Researcher: The target is an archaeal HK97 gp10 family phage protein.

Target sequence: MYNWEDRVFRYGRGKIMISAETFRDAYRIIKESARNGNYIYYSEVMDKLKRLGHRKINRGTIGGIVGEVSIMVANSTNPSVYPSAIVVKKNSIEPGKGFWGLDRGTNPPSMVPPDKRREALSEYQETVFSRVDEW

Starting nanobody: QVQLQESGGGLVQPGGSLRLSCAASGRTDGILTMSWFRQAPGKEREFVATAYRDDGSIFYADSVQGRFTVSRDNAKNTVYLQMNSLKPEDTAVYYCAIVKLDDEGRPRLYWGQGTQVTVSS

The predicted pose of the binder on its target:
Amino acid sequence: MYNWEDRVFRYGRGKIMISAETFRDAYRIIKESARNGNYIYYSEVMDKLKRLGHRKINRGTIGGIVGEVSIMVANSTNPSVYPSAIVVKKNSIEPGKGFWGLDRGTNPPSMVPPDKRREALSEYQETVFSRVDEW
Amino acid sequence: QVQLQESGGGLVQPGGSLRLSCAASGRTDGILTMSWFRQAPGKEREFVATAYRDDGSIFYADSVQGRFTVSRDNAKNTVYLQMNSLKPEDTAVYYCAIVKLDDEGRPRLYWGQGTQVTVSS
Repeated sequence: MYNWEDRVFRYGRGKIMISAETFRDAYRIIKESARNGNYIYYSEVMDKLKRLGHRKINRGTIGGIVGEVSIMVANSTNPSVYPSAIVVKKNSIEPGKGFWGLDRGTNPPSMVPPDKRREALSEYQETVFSRVDEW
Repeated sequence: QVQLQESGGGLVQPGGSLRLSCAASGRTDGILTMSWFRQAPGKEREFVATAYRDDGSIFYADSVQGRFTVSRDNAKNTVYLQMNSLKPEDTAVYYCAIVKLDDEGRPRLYWGQGTQVTVSS
């Protein structure tokens, strides 16, 4: 069980608060997809969160939301699992650039050199699926 | 939908070679990657190699780099894993995996049933 917390994200001079419940539900959405062997689009995570009544769900916030899921899970798994590795751009198996900025856990994506990212991605994604009962 | 069938496994002495095949049938449009994984007894499944369709890049795990080669026959919807200089630590069940787009354009992971490779003197 994870202790989700409200987070404030900064956008220029503005701020957006995302609730703990939003992160919890994003985690559940990603975990359900992983259990079924499915990648999931950012747009699908957004749509499911909106159907659950969450506010401030858009292209500007979704990257931070799924990134927080990965930070929480990576800090609680050893070796770390990064669930946002399976949240991908439409018609692709690649996550957004923000995935490669994750700097927590035992094997953080931020330490992977750009020319090694495609190789590393296969392993990140496989661990999300194969270890779904651990996270 | 899509189905994957591995073949070509068997028993081989150290230093020997095997060629694995993975034939895809059914709905084979929209393939994004074709990969090989393996699982040795008592160990977690591990990455062996991945071929990306979009730019043709191929990546190998460090433990097999230089010994294993992935190739593809698009006319037969088949991917191959040529395994040379085999070592006892290569003993495992080898799995083919693909990621393809489904009817809604979502990538999905599909697994074959596996083929046993045993390297023993």

Modeller: Every structure and binding outcome here is predicted from a modelled interface, not measured.

Researcher: What does changing the binder's serine 57 to isoleucine do?

Modeller: Predicted binding is weaker. Ser57, in CDR2, only grazes target Arg118. The mutant cannot be placed reliably, so contacts don't explain the loss.

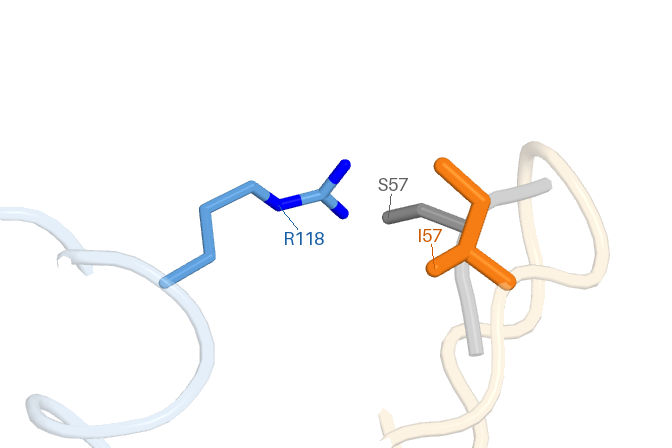
Serine 57 to isoleucine beside target Arg118, with the old side chain gray, the new one orange and target residues blue. Each close-up shows one of several predicted models, with close polar atoms joined by dashes; only those that persist from model to model count as bonds in the text.

Researcher: And arginine 108 to tyrosine?

Modeller: It scores below the starting design. Arg108, in CDR3, rests against target Asn38. The mutant's pose is uncertain, but a rigid ring may suit this polar loop less than flexible arginine does.

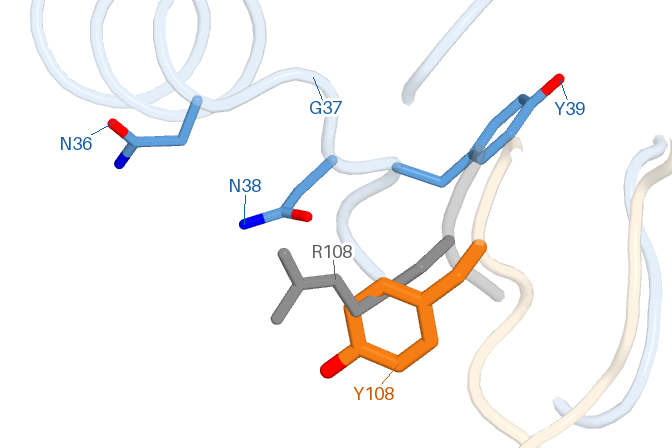
Arginine 108 to tyrosine beside target Asn36 to Tyr39.

Researcher: Leucine 101 to asparagine, with arginine 108 to leucine?

Modeller: This is a poorer predicted binder, with no dependable pose. Leu101 only brushes target Tyr41 and Asn91, so replacing the arginine against target Asn38 is the likelier cause, though the mutations aren't separated.

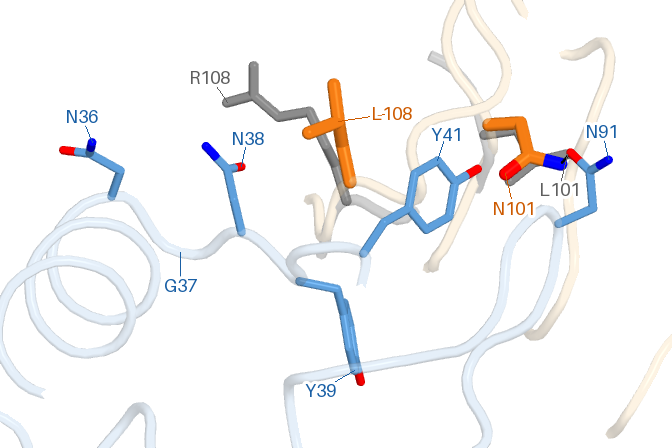
Leucine 101 to asparagine and arginine 108 to leucine, near target Asn38, Tyr41 and Asn91.

Researcher: Threonine 50 to isoleucine, with arginine 106 to alanine?

Modeller: Predicted binding is about level, and the starting design remains the incumbent. Thr50's hydrogen bond to target Ser122 and Arg106's salt bridge to target Glu44 dwindle to glancing contacts, and binder Pro107 leaves target Ile93. Neither polar link seems indispensable here.

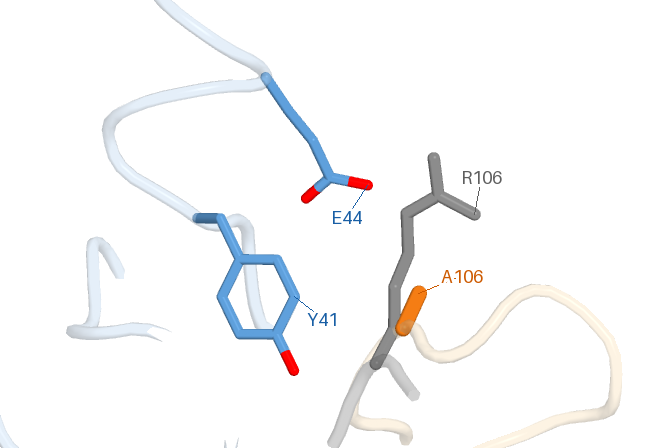
Arginine 106 to alanine beside target Tyr41 and Glu44.

Researcher: What about tyrosine 52 to phenylalanine, with valine 99 to proline?

Modeller: By the model, it is less likely to bind, and its placement is unresolved. Tyr52 lies against target Ile93 and Arg118, hydrogen-bonding to the latter's backbone, while Val99 meets target Tyr39 and Ile93. Phenylalanine lacks the hydroxyl and proline constrains the backbone, so either could be responsible.

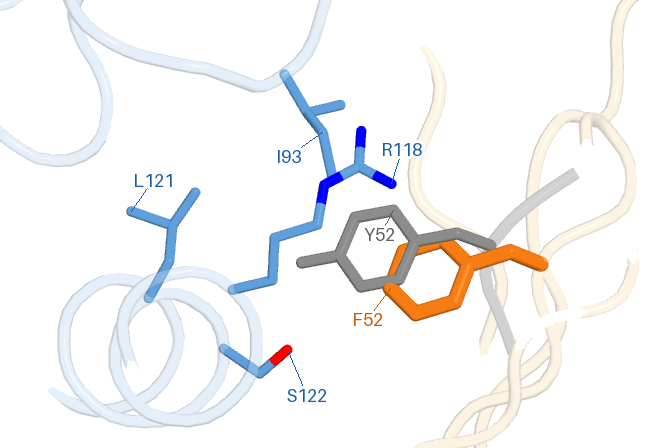
Tyrosine 52 to phenylalanine, overlaid on the earlier pose, near target Ile93 and Arg118.

Researcher: Arginine 106 to tyrosine?

Modeller: It scores below the incumbent, without a trustworthy pose. Tyrosine cannot form the salt bridge to target Glu44, but the alanine mutant tolerates that loss, so the ring's shape may be the trouble.

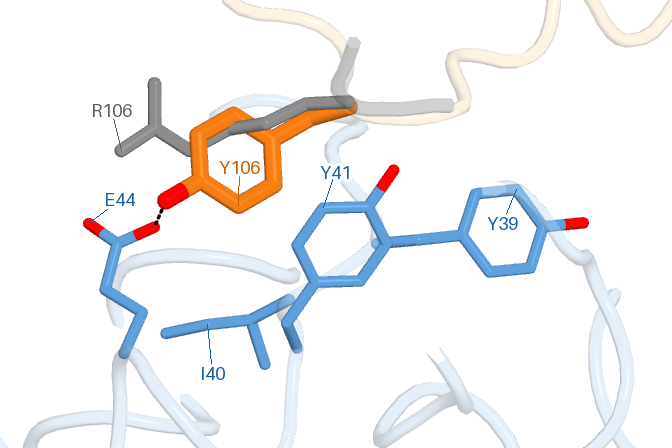
Arginine 106 to tyrosine near target Tyr39, Tyr41 and Glu44.

Researcher: Aspartate 102 to asparagine, with glycine 105 to alanine?

Modeller: Predicted binding is stronger, and this becomes the incumbent. Asp102 has no stable contact, whereas Asn102 grazes target Asn38. Ala105 keeps glycine's backbone hydrogen bond to target Tyr41. With so little contact change, the gain might come from a stiffer CDR3 or the removed charge.

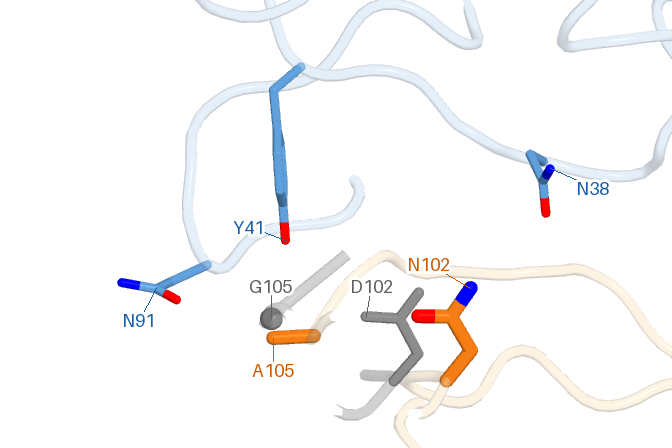
Aspartate 102 to asparagine and glycine 105 to alanine, near target Asn38, Tyr41 and Asn91.

Researcher: Threonine 33 to leucine, with arginine 108 to leucine?

Modeller: That is a far poorer predicted binder, with no reliable placement. Thr33, in CDR1, hardly reaches target Ile93, but the incumbent's Arg108 contacts target Asn38 and hydrogen-bonds to the backbone of target Asn36. Leucine's side chain cannot make that bond, which may contribute.

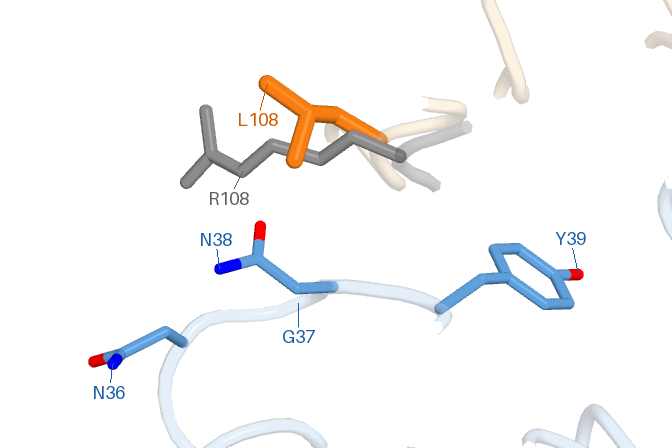
Arginine 108 to leucine beside target Asn36 to Tyr39.

Researcher: Tyrosine 52 to asparagine, with leucine 109 to phenylalanine?

Modeller: Predicted binding is much weaker. Phe109 keeps leucine's backbone bond to target Gly37 and its contact with Phe129, and adds target Tyr39. Asn52, however, loses tyrosine's packing and hydrogen bond, merely brushing target Arg118, and binder Asp54 loses its salt bridge to that arginine. This suggests the damage lies in CDR2.

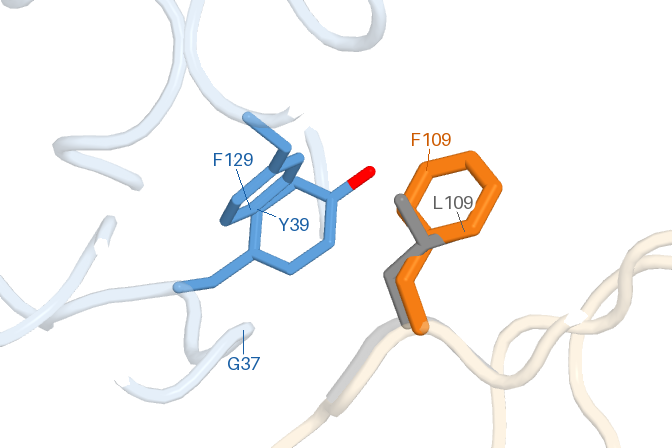
Leucine 109 to phenylalanine near target Gly37, Tyr39 and Phe129.

Researcher: How about leucine 101 to glycine, with leucine 109 to isoleucine?

Modeller: It scores level with the incumbent, which stays. Gly101 gives up a faint contact with target Tyr41, while Ile109 retains target Gly37 and Phe129 and adds Glu126. Binder Glu44 gains a salt bridge to target Arg131 but nears the like-charged Glu134. Binder Ala105 loses its hydrogen bond, and binder Phe47 and Arg106 lose some packing. These changes may cancel.

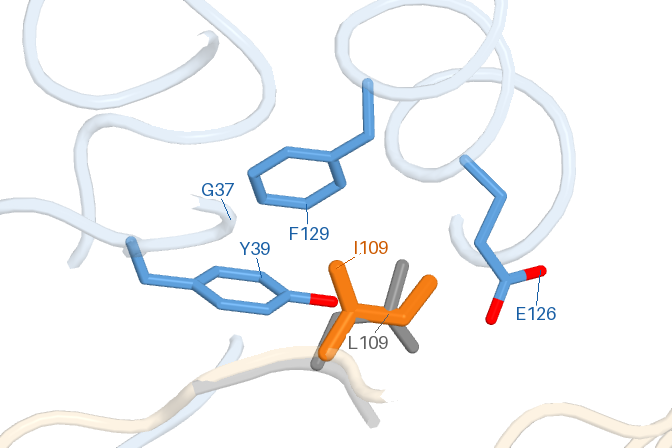
Leucine 109 to isoleucine near target Gly37, Glu126 and Phe129.

Researcher: Leucine 32 to alanine?

Modeller: The model rates it less likely to bind. Ala32, in CDR1, still meets target Ile93, but presumably buries less hydrophobic surface than leucine. Binder Arg108 also stops resting on target Asn38.

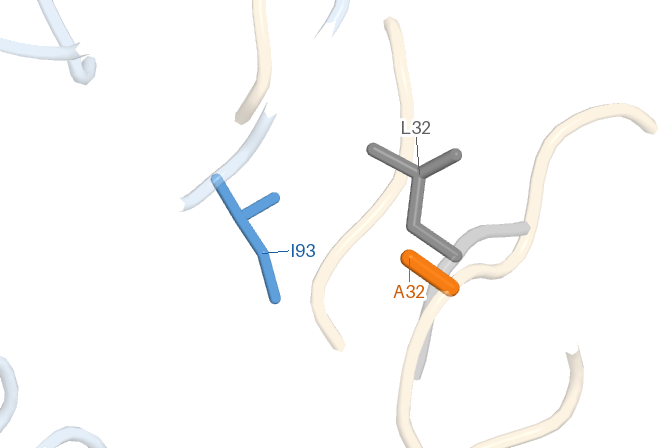
Leucine 32 to alanine beside target Ile93.

Researcher: Arginine 108 to phenylalanine, with leucine 109 to valine?

Modeller: This scores far below the incumbent and cannot be positioned with confidence. Phenylalanine cannot replace arginine's hydrogen bond to target Asn36, and the shorter valine may reach target Phe129 less well. Their separate effects are unknown.

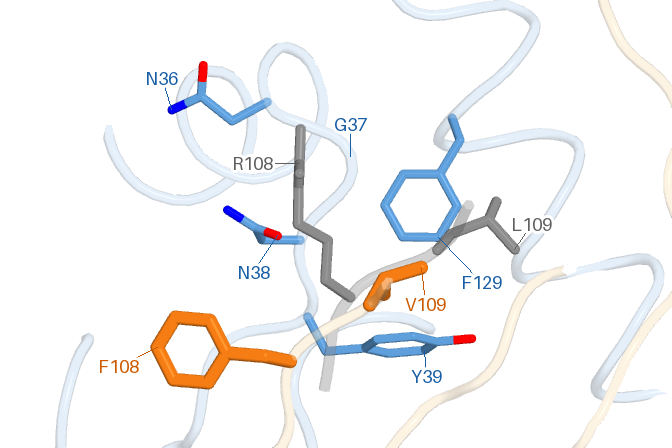
Arginine 108 to phenylalanine and leucine 109 to valine, near target Asn36, Asn38 and Phe129.

Researcher: Valine 99 to arginine, with arginine 106 to tyrosine?

Modeller: Predicted binding is far weaker, and the pose is unclear. In the incumbent, both residues lean on target Tyr39, and Arg106 also engages target Asn38 and Glu44. Tyr106 is already unfavorable alone in the starting design, and a long, charged Arg99 may further disturb the packing.

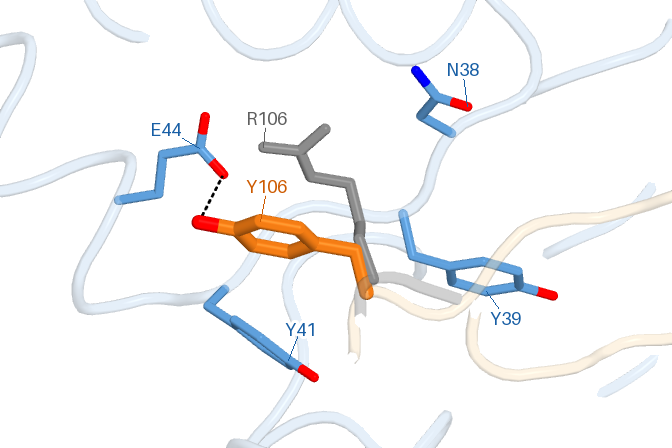
Arginine 106 to tyrosine near target Asn38, Tyr39, Tyr41 and Glu44.

Researcher: Leucine 32 to phenylalanine?

Modeller: It is a better predicted binder and takes over as incumbent. Leucine meets only target Ile93, whereas the ring spreads across Asn91, Ser92 and Ile93. Given alanine's result, broader coverage of this loop seems to help. The gain comes despite binder Arg108 losing its packing against target Asn38 and binder Glu44 approaching target Glu134.

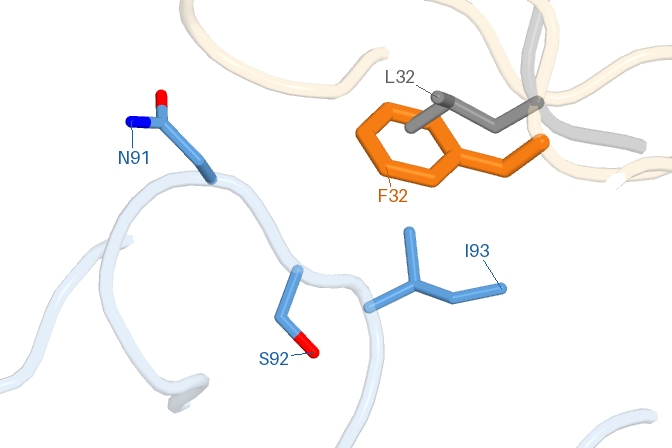
Leucine 32 to phenylalanine beside target Asn91, Ser92 and Ile93.

Researcher: Arginine 53 to tryptophan, with phenylalanine 59 to tyrosine?

Modeller: The mutant scores above the incumbent, so both mutations carry forward. Binder position 53 has no lasting target contact before or after, and Tyr59 lies against target Arg118 and Glu119 as phenylalanine does. Binder Ser57 gains a hydrogen bond to target Arg118, so CDR2 may settle differently, but neither mutation can be credited alone.

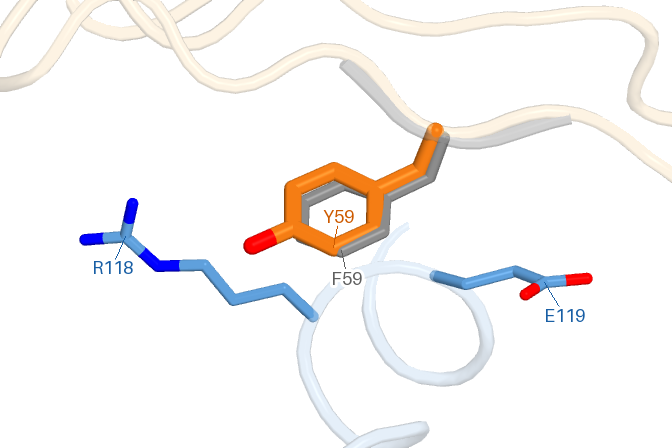
Phenylalanine 59 to tyrosine beside target Arg118 and Glu119.

Researcher: Asparagine 102 to isoleucine, with arginine 106 to valine?

Modeller: By the model, it is much less likely to bind. Val106 trades arginine's contacts with target Asn38, Tyr39 and Glu44 for Tyr41, and Ile102 grazes target Asn91 instead of Asn38. Binder Phe32 loses target Asn91 and Ser92, and binder Ser57 loses its hydrogen bond. New contacts from binder Thr50, Leu101 and Glu104 apparently don't compensate.

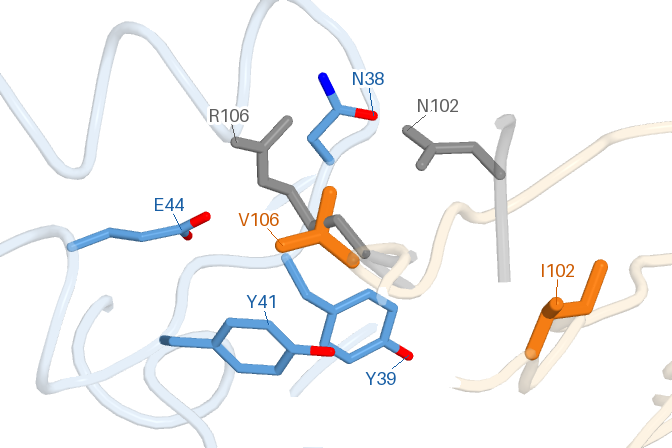
Asparagine 102 to isoleucine and arginine 106 to valine, near target Asn38, Tyr39, Tyr41 and Glu44.

Researcher: Which design is best overall?

Modeller: The one combining Phe32, Trp53, Tyr59, Asn102 and Ala105. Its predicted binding is far stronger than the starting design's, and its interface is confidently modelled.

Final sequence: QVQLQESGGGLVQPGGSLRLSCAASGRTDGIFTMSWFRQAPGKEREFVATAYWDDGSIYYADSVQGRFTVSRDNAKNTVYLQMNSLKPEDTAVYYCAIVKLNDEARPRLYWGQGTQVTVSS

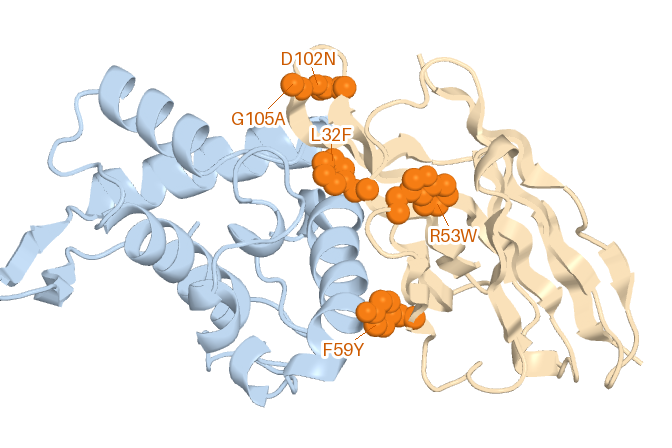
The final complex, with the target pale blue, the binder pale orange and the changed side chains as orange spheres.

Researcher: What does this target want from a binder?

Modeller: The predictions favor a large aromatic at binder position 32, covering target Asn91 to Ile93. Around target Arg118, they favor a CDR2 with rings at 52 and 59, acids at 54 and 55, and a small, polar Ser57. Framework Phe37, Phe47 and Trp111 lie along the same target helix.

In CDR3, they favor Arg108 for hydrogen bonds to target Asn36 and Asn38, Val99 against target Tyr39, and leucine or isoleucine at 109 against target Phe129. Binder Ala105, Pro107 and Leu109 supply backbone bonds to target Tyr41, Tyr39 and Gly37. Support for Asn102 with Ala105, and Trp53 with Tyr59, comes only as pairs.

They disfavor shrinking binder position 32, isoleucine at 57, hydrophobic or aromatic residues at 108, and tyrosine at 106, where arginine is the safest choice. Replacing Tyr52 or Val99, or putting valine at 106, also looks risky, though only paired mutations suggest it.